# Nanobody variants against a Lactococcus DUF2513 protein

The target is a DUF2513 domain-containing protein from Lactococcus: MELTHNCALDIMLYLETNLKLNGNIDSVKLVKALNRYSETYVLYNISQLLNSGYISALALETLASTAYIITDITPAGHAYINDH

The starting nanobody, numbered sequentially along its chain: EVQLLESGGGEVQPGGSLRLSCAASGFTFSSYGMSWYRQAPGKQREWVSTILSDGTTFYAESVKGRFTISRDNAKNTLYLQMSSLRAEDTAVYYCAKVESIRIIPNIRRIAIDYWGQGTLVTVKP

The two are predicted to dock like this:
Amino acid sequence: MELTHNCALDIMLYLETNLKLNGNIDSVKLVKALNRYSETYVLYNISQLLNSGYISALALETLASTAYIITDITPAGHAYINDH
Amino acid sequence: EVQLLESGGGEVQPGGSLRLSCAASGFTFSSYGMSWYRQAPGKQREWVSTILSDGTTFYAESVKGRFTISRDNAKNTLYLQMSSLRAEDTAVYYCAKVESIRIIPNIRRIAIDYWGQGTLVTVKP
């Protein structure tokens, strides 16, 4: 899968609206909020935003799955939002 | 050797409360994050809550406001205070030792390297 503007931007806009100072948003909440996309596609886009340096997160990894706890939008992430 | 032993599970009515405990040994407890996970019959194990070594806490959205994670470093014990319990909270609850691995500046990758045996929580329908 590759990063797309629609899903990635929707994630970033949701975070911009809902992520509070010293707060966090977990990937389960994002999947539910963005239910027009599949769970797999939302998780993929979260990982791509992390790898691109647009968001900061804890990645809680088990043998079976990864959950993300998103803690911040980076300066590069804010620039991404502003350019779209 | 790392050992994690959960206790405090049982049956409870909807709206009720339980406090889970996890006794830890075999590592410097105060130096590591700890997590609770749960697994309902037929479902994948899901993350519930994490407390870091500095006391910072995180909660899955499904439990925010109802569950409180805490730790007592003097007793090497992790706790989960559960309230306003619902039928969907029925699961085996697992204590897990968390290890922080920093790979890139904006990502803290946290591997779960040890699990307890689990304690069953049943919320009656």

All structures and binding outcomes here are computed predictions, and none comes from an experiment.

## Step 1: R109K

What happens when R109, in the binder's CDR3 loop, becomes lysine?

Predicted binding stays about the same, so the starting sequence remains the working design. R109 forms a salt bridge with target E61, whereas lysine only grazes target A59 and E61. The salt bridge therefore seems to contribute little.

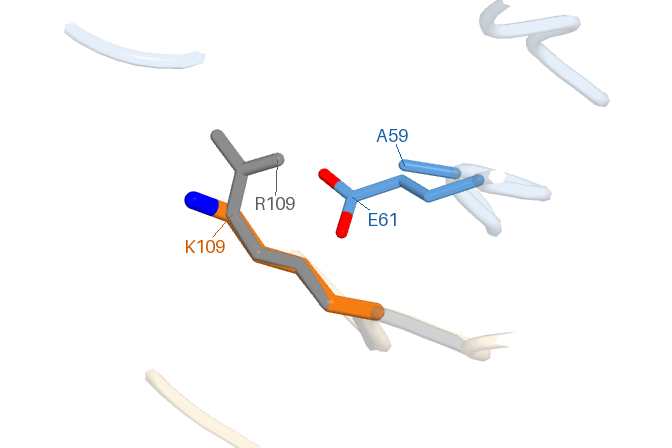
R109K beside target A59 and E61, with the old side chain gray, the new one orange and target residues blue. Here and below, any dashes link polar atoms that lie close in one sampled model; some don't hold up in repeat predictions, and the text doesn't count them.

## Step 2: F58L

How does the binder fare with leucine in place of F58 in CDR2?

Computed binding goes down, and F58 stays. Its ring rests against target L58 and I69, while the variant cannot be placed reliably. Leucine is also hydrophobic, but may be too small to cover this patch.

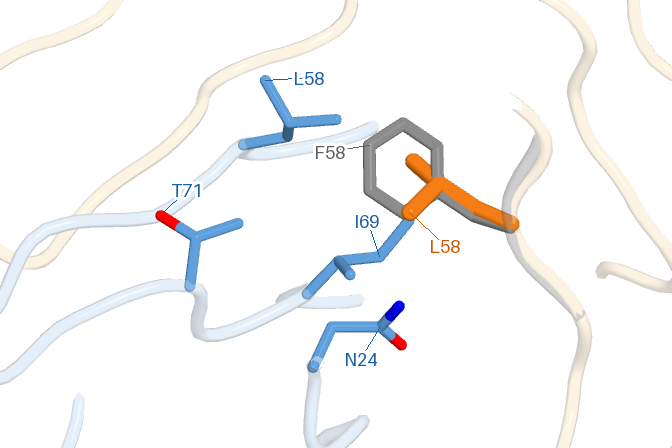
F58L overlaid on the earlier pose, with target N24, L58, I69 and T71.

## Step 3: R108P

What does proline do at CDR3 position 108?

R108P is expected to be a weaker binder and is dropped. R108 lies against target L58 and makes backbone hydrogen bonds with target A57 and A59, pairing with a strand. The variant has no dependable pose, plausibly because proline lacks the backbone NH that such pairing uses.

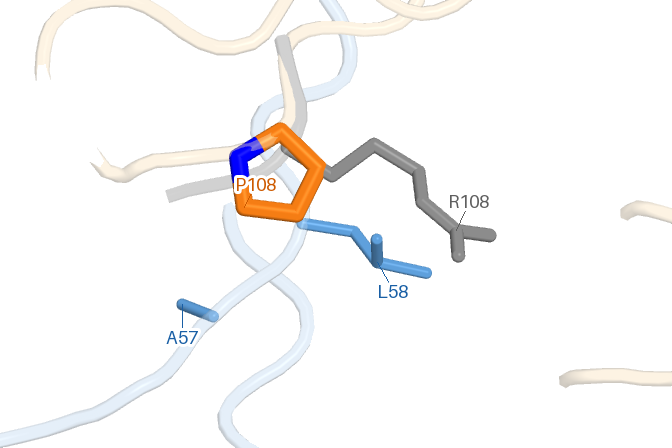
R108P with target A57 and L58.

## Step 4: I107R

What follows from exchanging the neighboring I107 for arginine?

Predicted binding is weaker, so the change is set aside. I107 contacts L50 in a target helix, and the variant finds no convincing placement. A charged group is probably a poor match for that nonpolar surface.

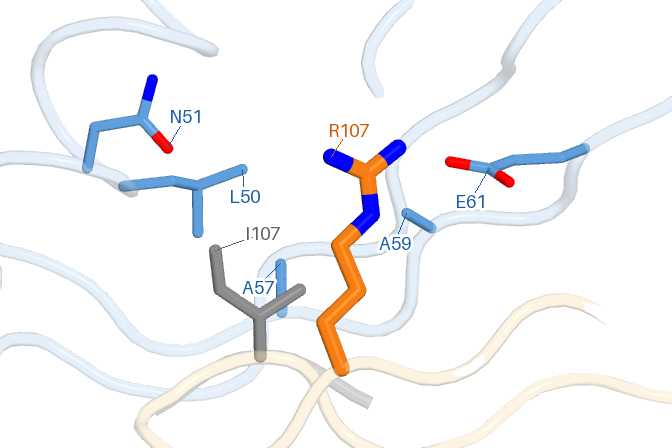
I107R overlaid on the earlier pose, with target L50, N51, A57, A59 and E61.

## Step 5: N106S

How does shortening CDR3 residue N106 to serine affect the design?

The modelled interface deteriorates, and N106 is retained. Asparagine hydrogen-bonds to the backbone of target L50 and I55, sits against target S56 and pairs its own backbone with target A57. The variant's pose is uncertain, but serine may be too short to bridge helix and strand.

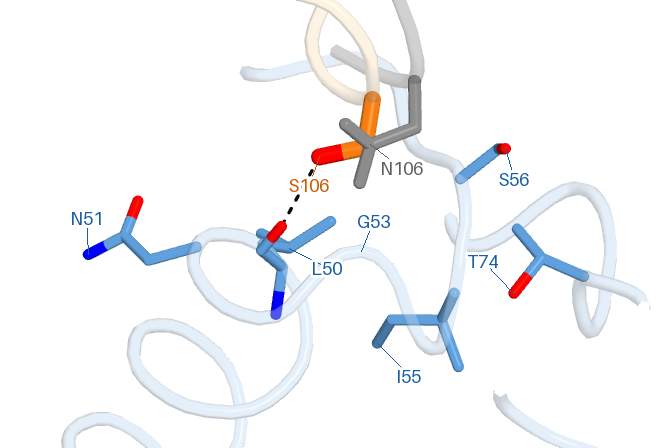
N106S among target L50, N51, G53, I55, S56 and T74.

## Step 6: Y59R

What is the effect of arginine at CDR2 position 59?

Computed binding is essentially level, and the working design keeps Y59. Tyrosine only brushes target D26, and arginine only brushes target N24, suggesting that this side chain is peripheral.

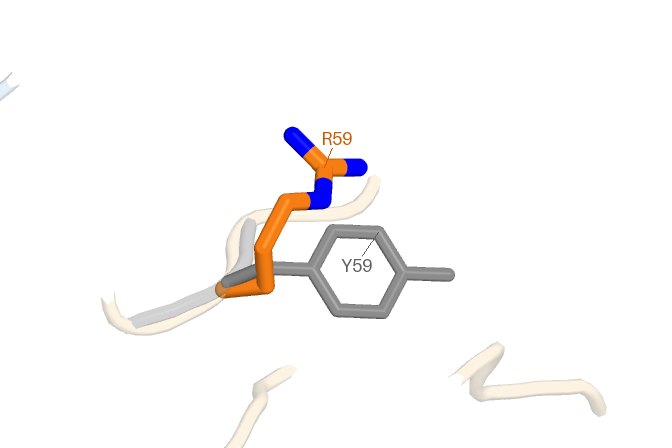
Y59R with the old binder overlaid on the new pose and no target residue near enough to draw.

## Step 7: I107V

What happens if the binder's I107 is trimmed to valine?

The variant is expected to bind about as well and is not adopted. Valine preserves the contact with target L50, so the extra carbon of isoleucine appears dispensable. A salt bridge also appears between binder R102 and target E61, with no evident net benefit.

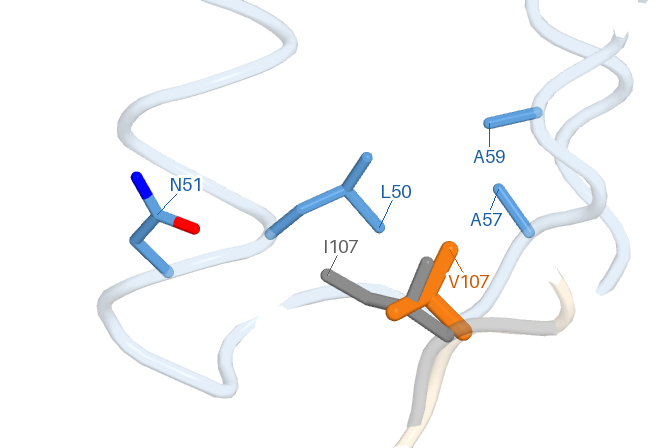
I107V near target L50, N51, A57 and A59.

## Step 8: I112N

How does asparagine compare with I112, further along CDR3?

It makes predicted binding weaker, so I112 stays. Isoleucine leans on target T62 and shares a backbone hydrogen bond with target E61. No trustworthy pose emerges with asparagine, whose polar amide probably cannot replace the hydrophobic packing.

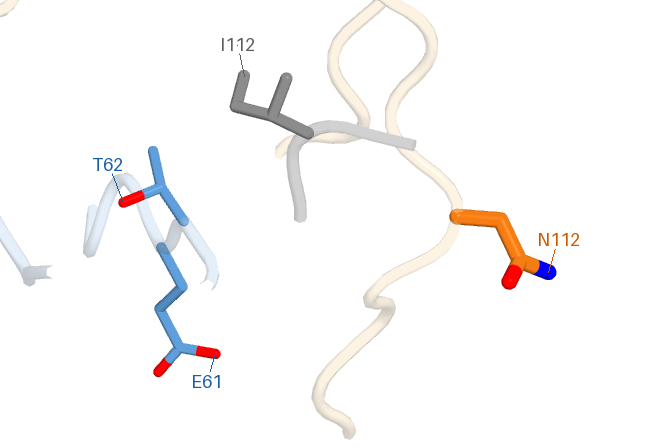
I112N overlaid on the earlier pose, with target E61 and T62.

## Step 9: I107L

What comes of swapping the binder's I107 for its isomer, leucine?

Predicted binding is stronger, and I107L enters the working design. Where isoleucine engages only target L50, leucine also reaches target A57, L58 and Y68. Branching farther from the backbone seems to fill this site better. Meanwhile, binder R109 gains packing against target E61, and binder I112 loses its backbone bond to that residue.

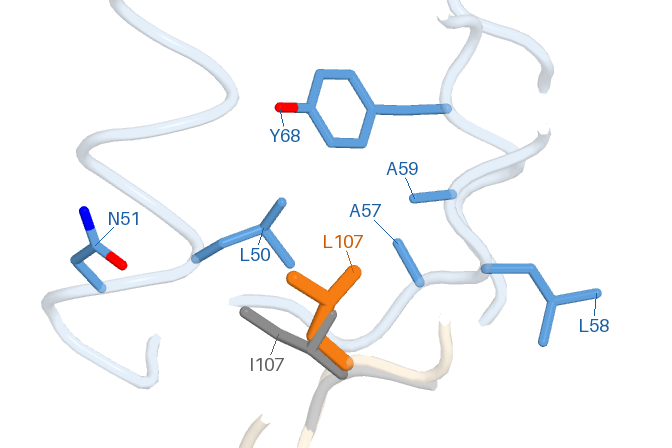
I107L with target L50, N51, A57, L58, A59 and Y68.

## Step 10: Y59F and L107F

What happens when binder positions 59 and 107 both become phenylalanine?

Computed binding goes down sharply, and neither change is kept. In the working design, Y59 bonds to target N24 through its backbone and L107 nestles among target L50, A57, L58 and Y68. The variant cannot be positioned with confidence. A rigid ring may crowd the leucine site, although the two changes are not tested separately.

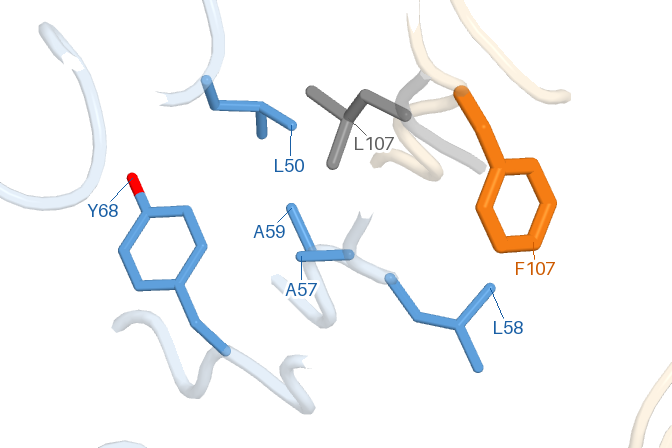
L107F with target L50, A57, L58, A59 and Y68.

## Step 11: T50Y and R109W

How does the binder respond to tyrosine at CDR2 position 50 together with tryptophan at 109?

The modelled interface deteriorates, so both are discarded. T50 hardly reaches target L60, while Y50 rests on target L58. W109 lies against target A59 and E61 but gives up arginine's salt bridge. The added contacts bring no net gain, and neither change can be blamed alone.

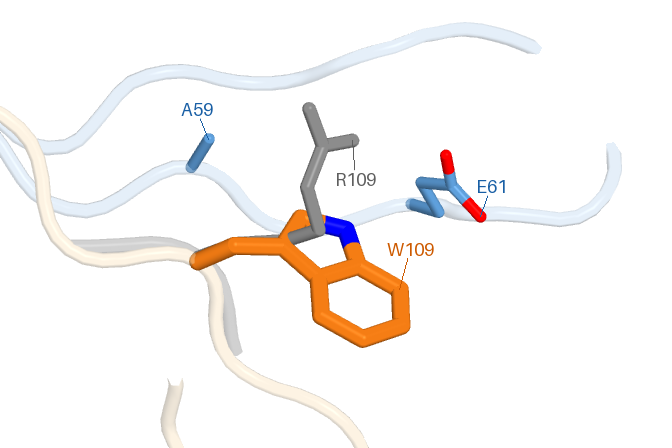
R109W beside target A59 and E61.

## Step 12: R108I

What does isoleucine do in place of the binder's R108?

Computed binding goes up, and R108I is carried forward. Both residues make backbone bonds with target A57 and A59 and touch target L58. Isoleucine favors strand geometry and is a natural partner for leucine, which may explain the gain.

Elsewhere, binder W47 gains contact with target L58, and binder E61 gains hydrogen bonds with target N24. Binder N106 loses its bonds to target L50 and I55, and binder L107 loses contact with target Y68.

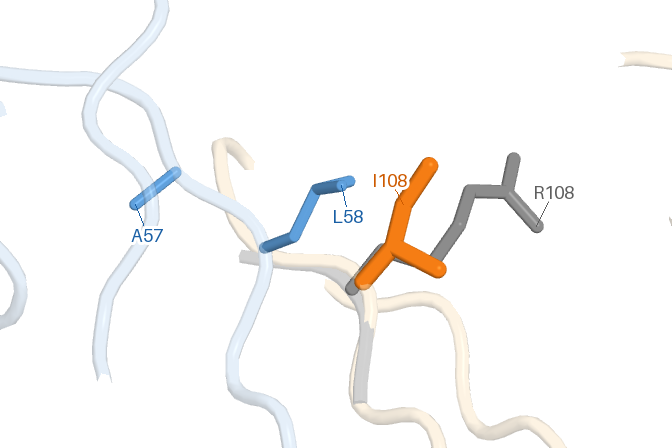
R108I with target A57 and L58.

## Step 13: I110R

What is the result of placing arginine at CDR3 position 110?

I110R is expected to be a much weaker binder and is rejected. Arginine keeps isoleucine's backbone bonds with target A59 and E61 and its contact with target L60, even adding target L58. These local contacts do not explain the drop. Holding a charge between two leucines may be costly, and binder Y59 and E61 also lose backbone bonds to target N24.

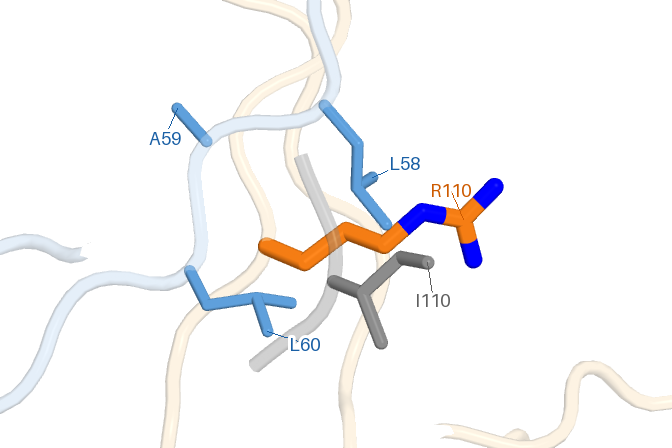
I110R with target L58, A59 and L60.

## Step 14: I112E

How does the design fare when its I112 becomes glutamate?

Predicted binding is far weaker, and I112 remains. Isoleucine pairs with the backbone of target E61 and contacts target T62, whereas the variant has no settled pose. As with asparagine, lost hydrophobic packing is a likely cause, perhaps compounded by repulsion from target E61.

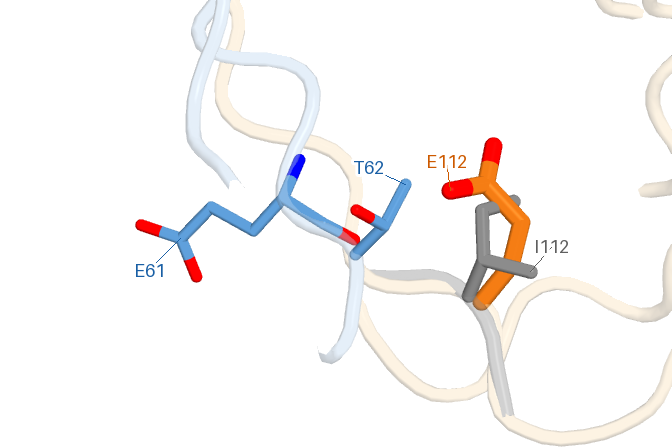
I112E overlaid on the earlier pose, with target E61 and T62.

## Step 15: R109S

What happens when the binder's R109 is cut back to serine?

Computed binding holds roughly steady, and the working design keeps R109. A hydrogen bond to target E61 replaces the packing and salt bridge there. As with lysine, the salt bridge looks optional.

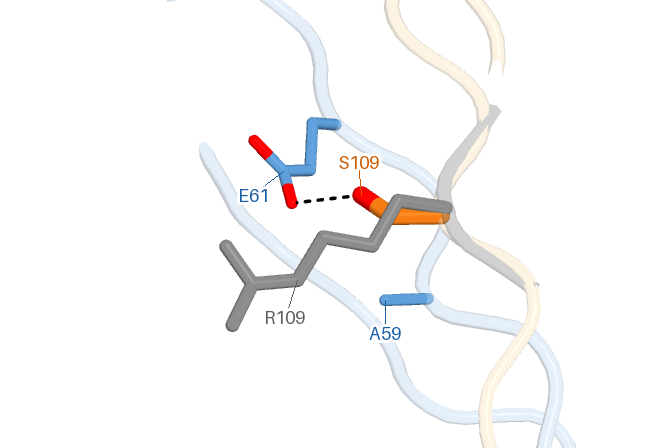
R109S beside target A59 and E61.

## Step 16: L107I and I110D

What follows from returning binder position 107 to isoleucine while putting aspartate at 110?

The modelled interface deteriorates greatly, and both changes are dropped. Beforehand, L107 touches target L50, A57, L58 and A59, while I110 pairs with the target strand and covers its L60. The variant yields no reliable pose. Reversing step 9 probably costs something, as may a charge beside target L60, but their shares are unknown.

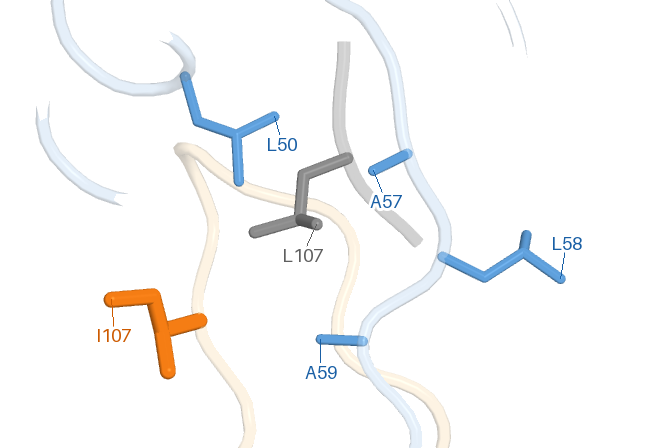
L107I overlaid on the earlier pose, with target L50, A57, L58 and A59.

## Step 17: V98A and I110V

How do two smaller CDR3 residues, alanine at 98 and valine at 110, perform together?

The variant is expected to be a stronger binder and becomes the working design. Position 98 has no lasting target contact before or after. V110 keeps isoleucine's backbone bonds with target A59 and E61 and its contact with target L60.

Elsewhere, binder N106 regains its bonds to target L50 and I55 while losing one to S56, and binder F58 reaches target T71. Binder W47 leaves target L58, and binder E61 loses a backbone bond to target N24. The loop may sit more comfortably, but neither change earns the credit alone.

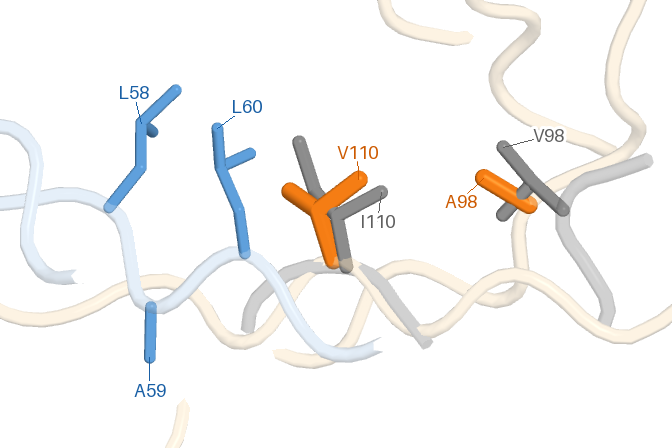
I110V and V98A, with target L58, A59 and L60.

## Step 18: R109Y

What does tyrosine do at binder position 109?

Computed binding goes down steeply, so R109 stays. Tyrosine lies against target A59 and E61 and trades the salt bridge for a hydrogen bond. Since lysine and serine are tolerated without that bridge, aromatic bulk is the likelier problem. It may disturb the loop, as binder N106 switches its bonds from target L50 and I55 to S56.

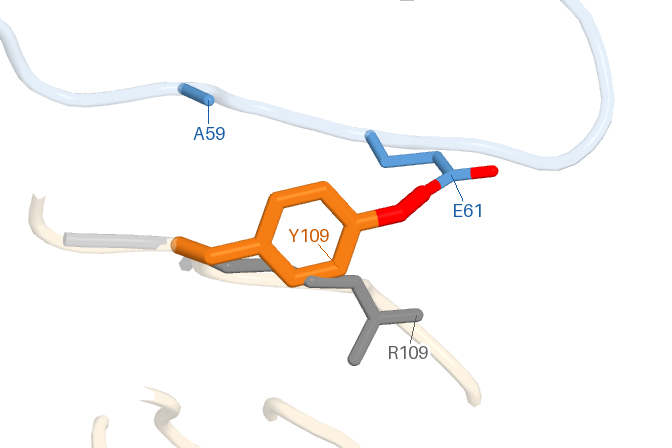
R109Y beside target A59 and E61.

## Step 19: I108P and A111T

What happens with proline at binder position 108 and threonine at 111?

Predicted binding is much weaker, and neither change is adopted. P108 keeps the backbone bond with target A59 but loses the one with A57 and the packing against L58, and the pose shifts. Position 111 only skims target E61 either way. Proline is the likelier cause given step 3, though this pair does not isolate it.

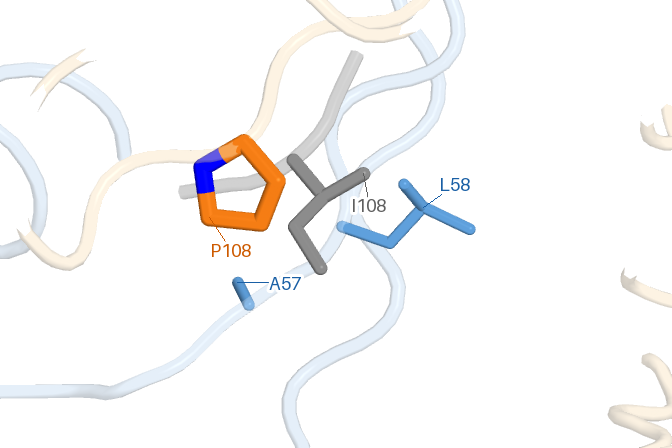
I108P with target A57 and L58.

## The design with V98A, I107L, R108I and I110V

The best design overall comes from step 17, with a confidently modelled interface and far stronger predicted binding than the start: EVQLLESGGGEVQPGGSLRLSCAASGFTFSSYGMSWYRQAPGKQREWVSTILSDGTTFYAESVKGRFTISRDNAKNTLYLQMSSLRAEDTAVYYCAKAESIRIIPNLIRVAIDYWGQGTLVTVKP

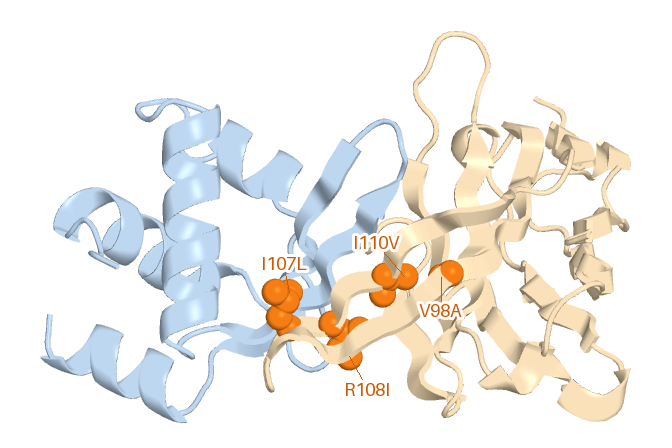
The final complex, with the target pale blue, the binder pale orange and side chains that differ from the start as orange spheres.

## What this target wants from a binder

The predictions favor a CDR3 that runs alongside the target strand, with binder positions 106, 108, 110 and 112 making backbone bonds to target A57, A59 and E61. Among the residues tried, they prefer asparagine at 106 to reach the target backbone and leucine at 107 against target L50. Branched hydrophobic residues suit the rest of the pairing: I108 on target L58, V110 (tested only with A98) on target L60, and I112 on target T62.

Outside this loop, binder F58 is preferred over leucine beside target L58. Framework W47 covers target L60 and I69, and framework Y37 and W115 meet target T62, though these three are never varied. Binder position 109 accepts arginine, lysine or serine, and 59 accepts tyrosine or arginine.

The predictions disfavor proline at binder position 108, serine at 106, arginine at 107 or 110, asparagine or glutamate at 112, and tyrosine at 109. Phenylalanine at 107, tryptophan at 109 and aspartate at 110 also look unfavorable, although each appears only alongside another change.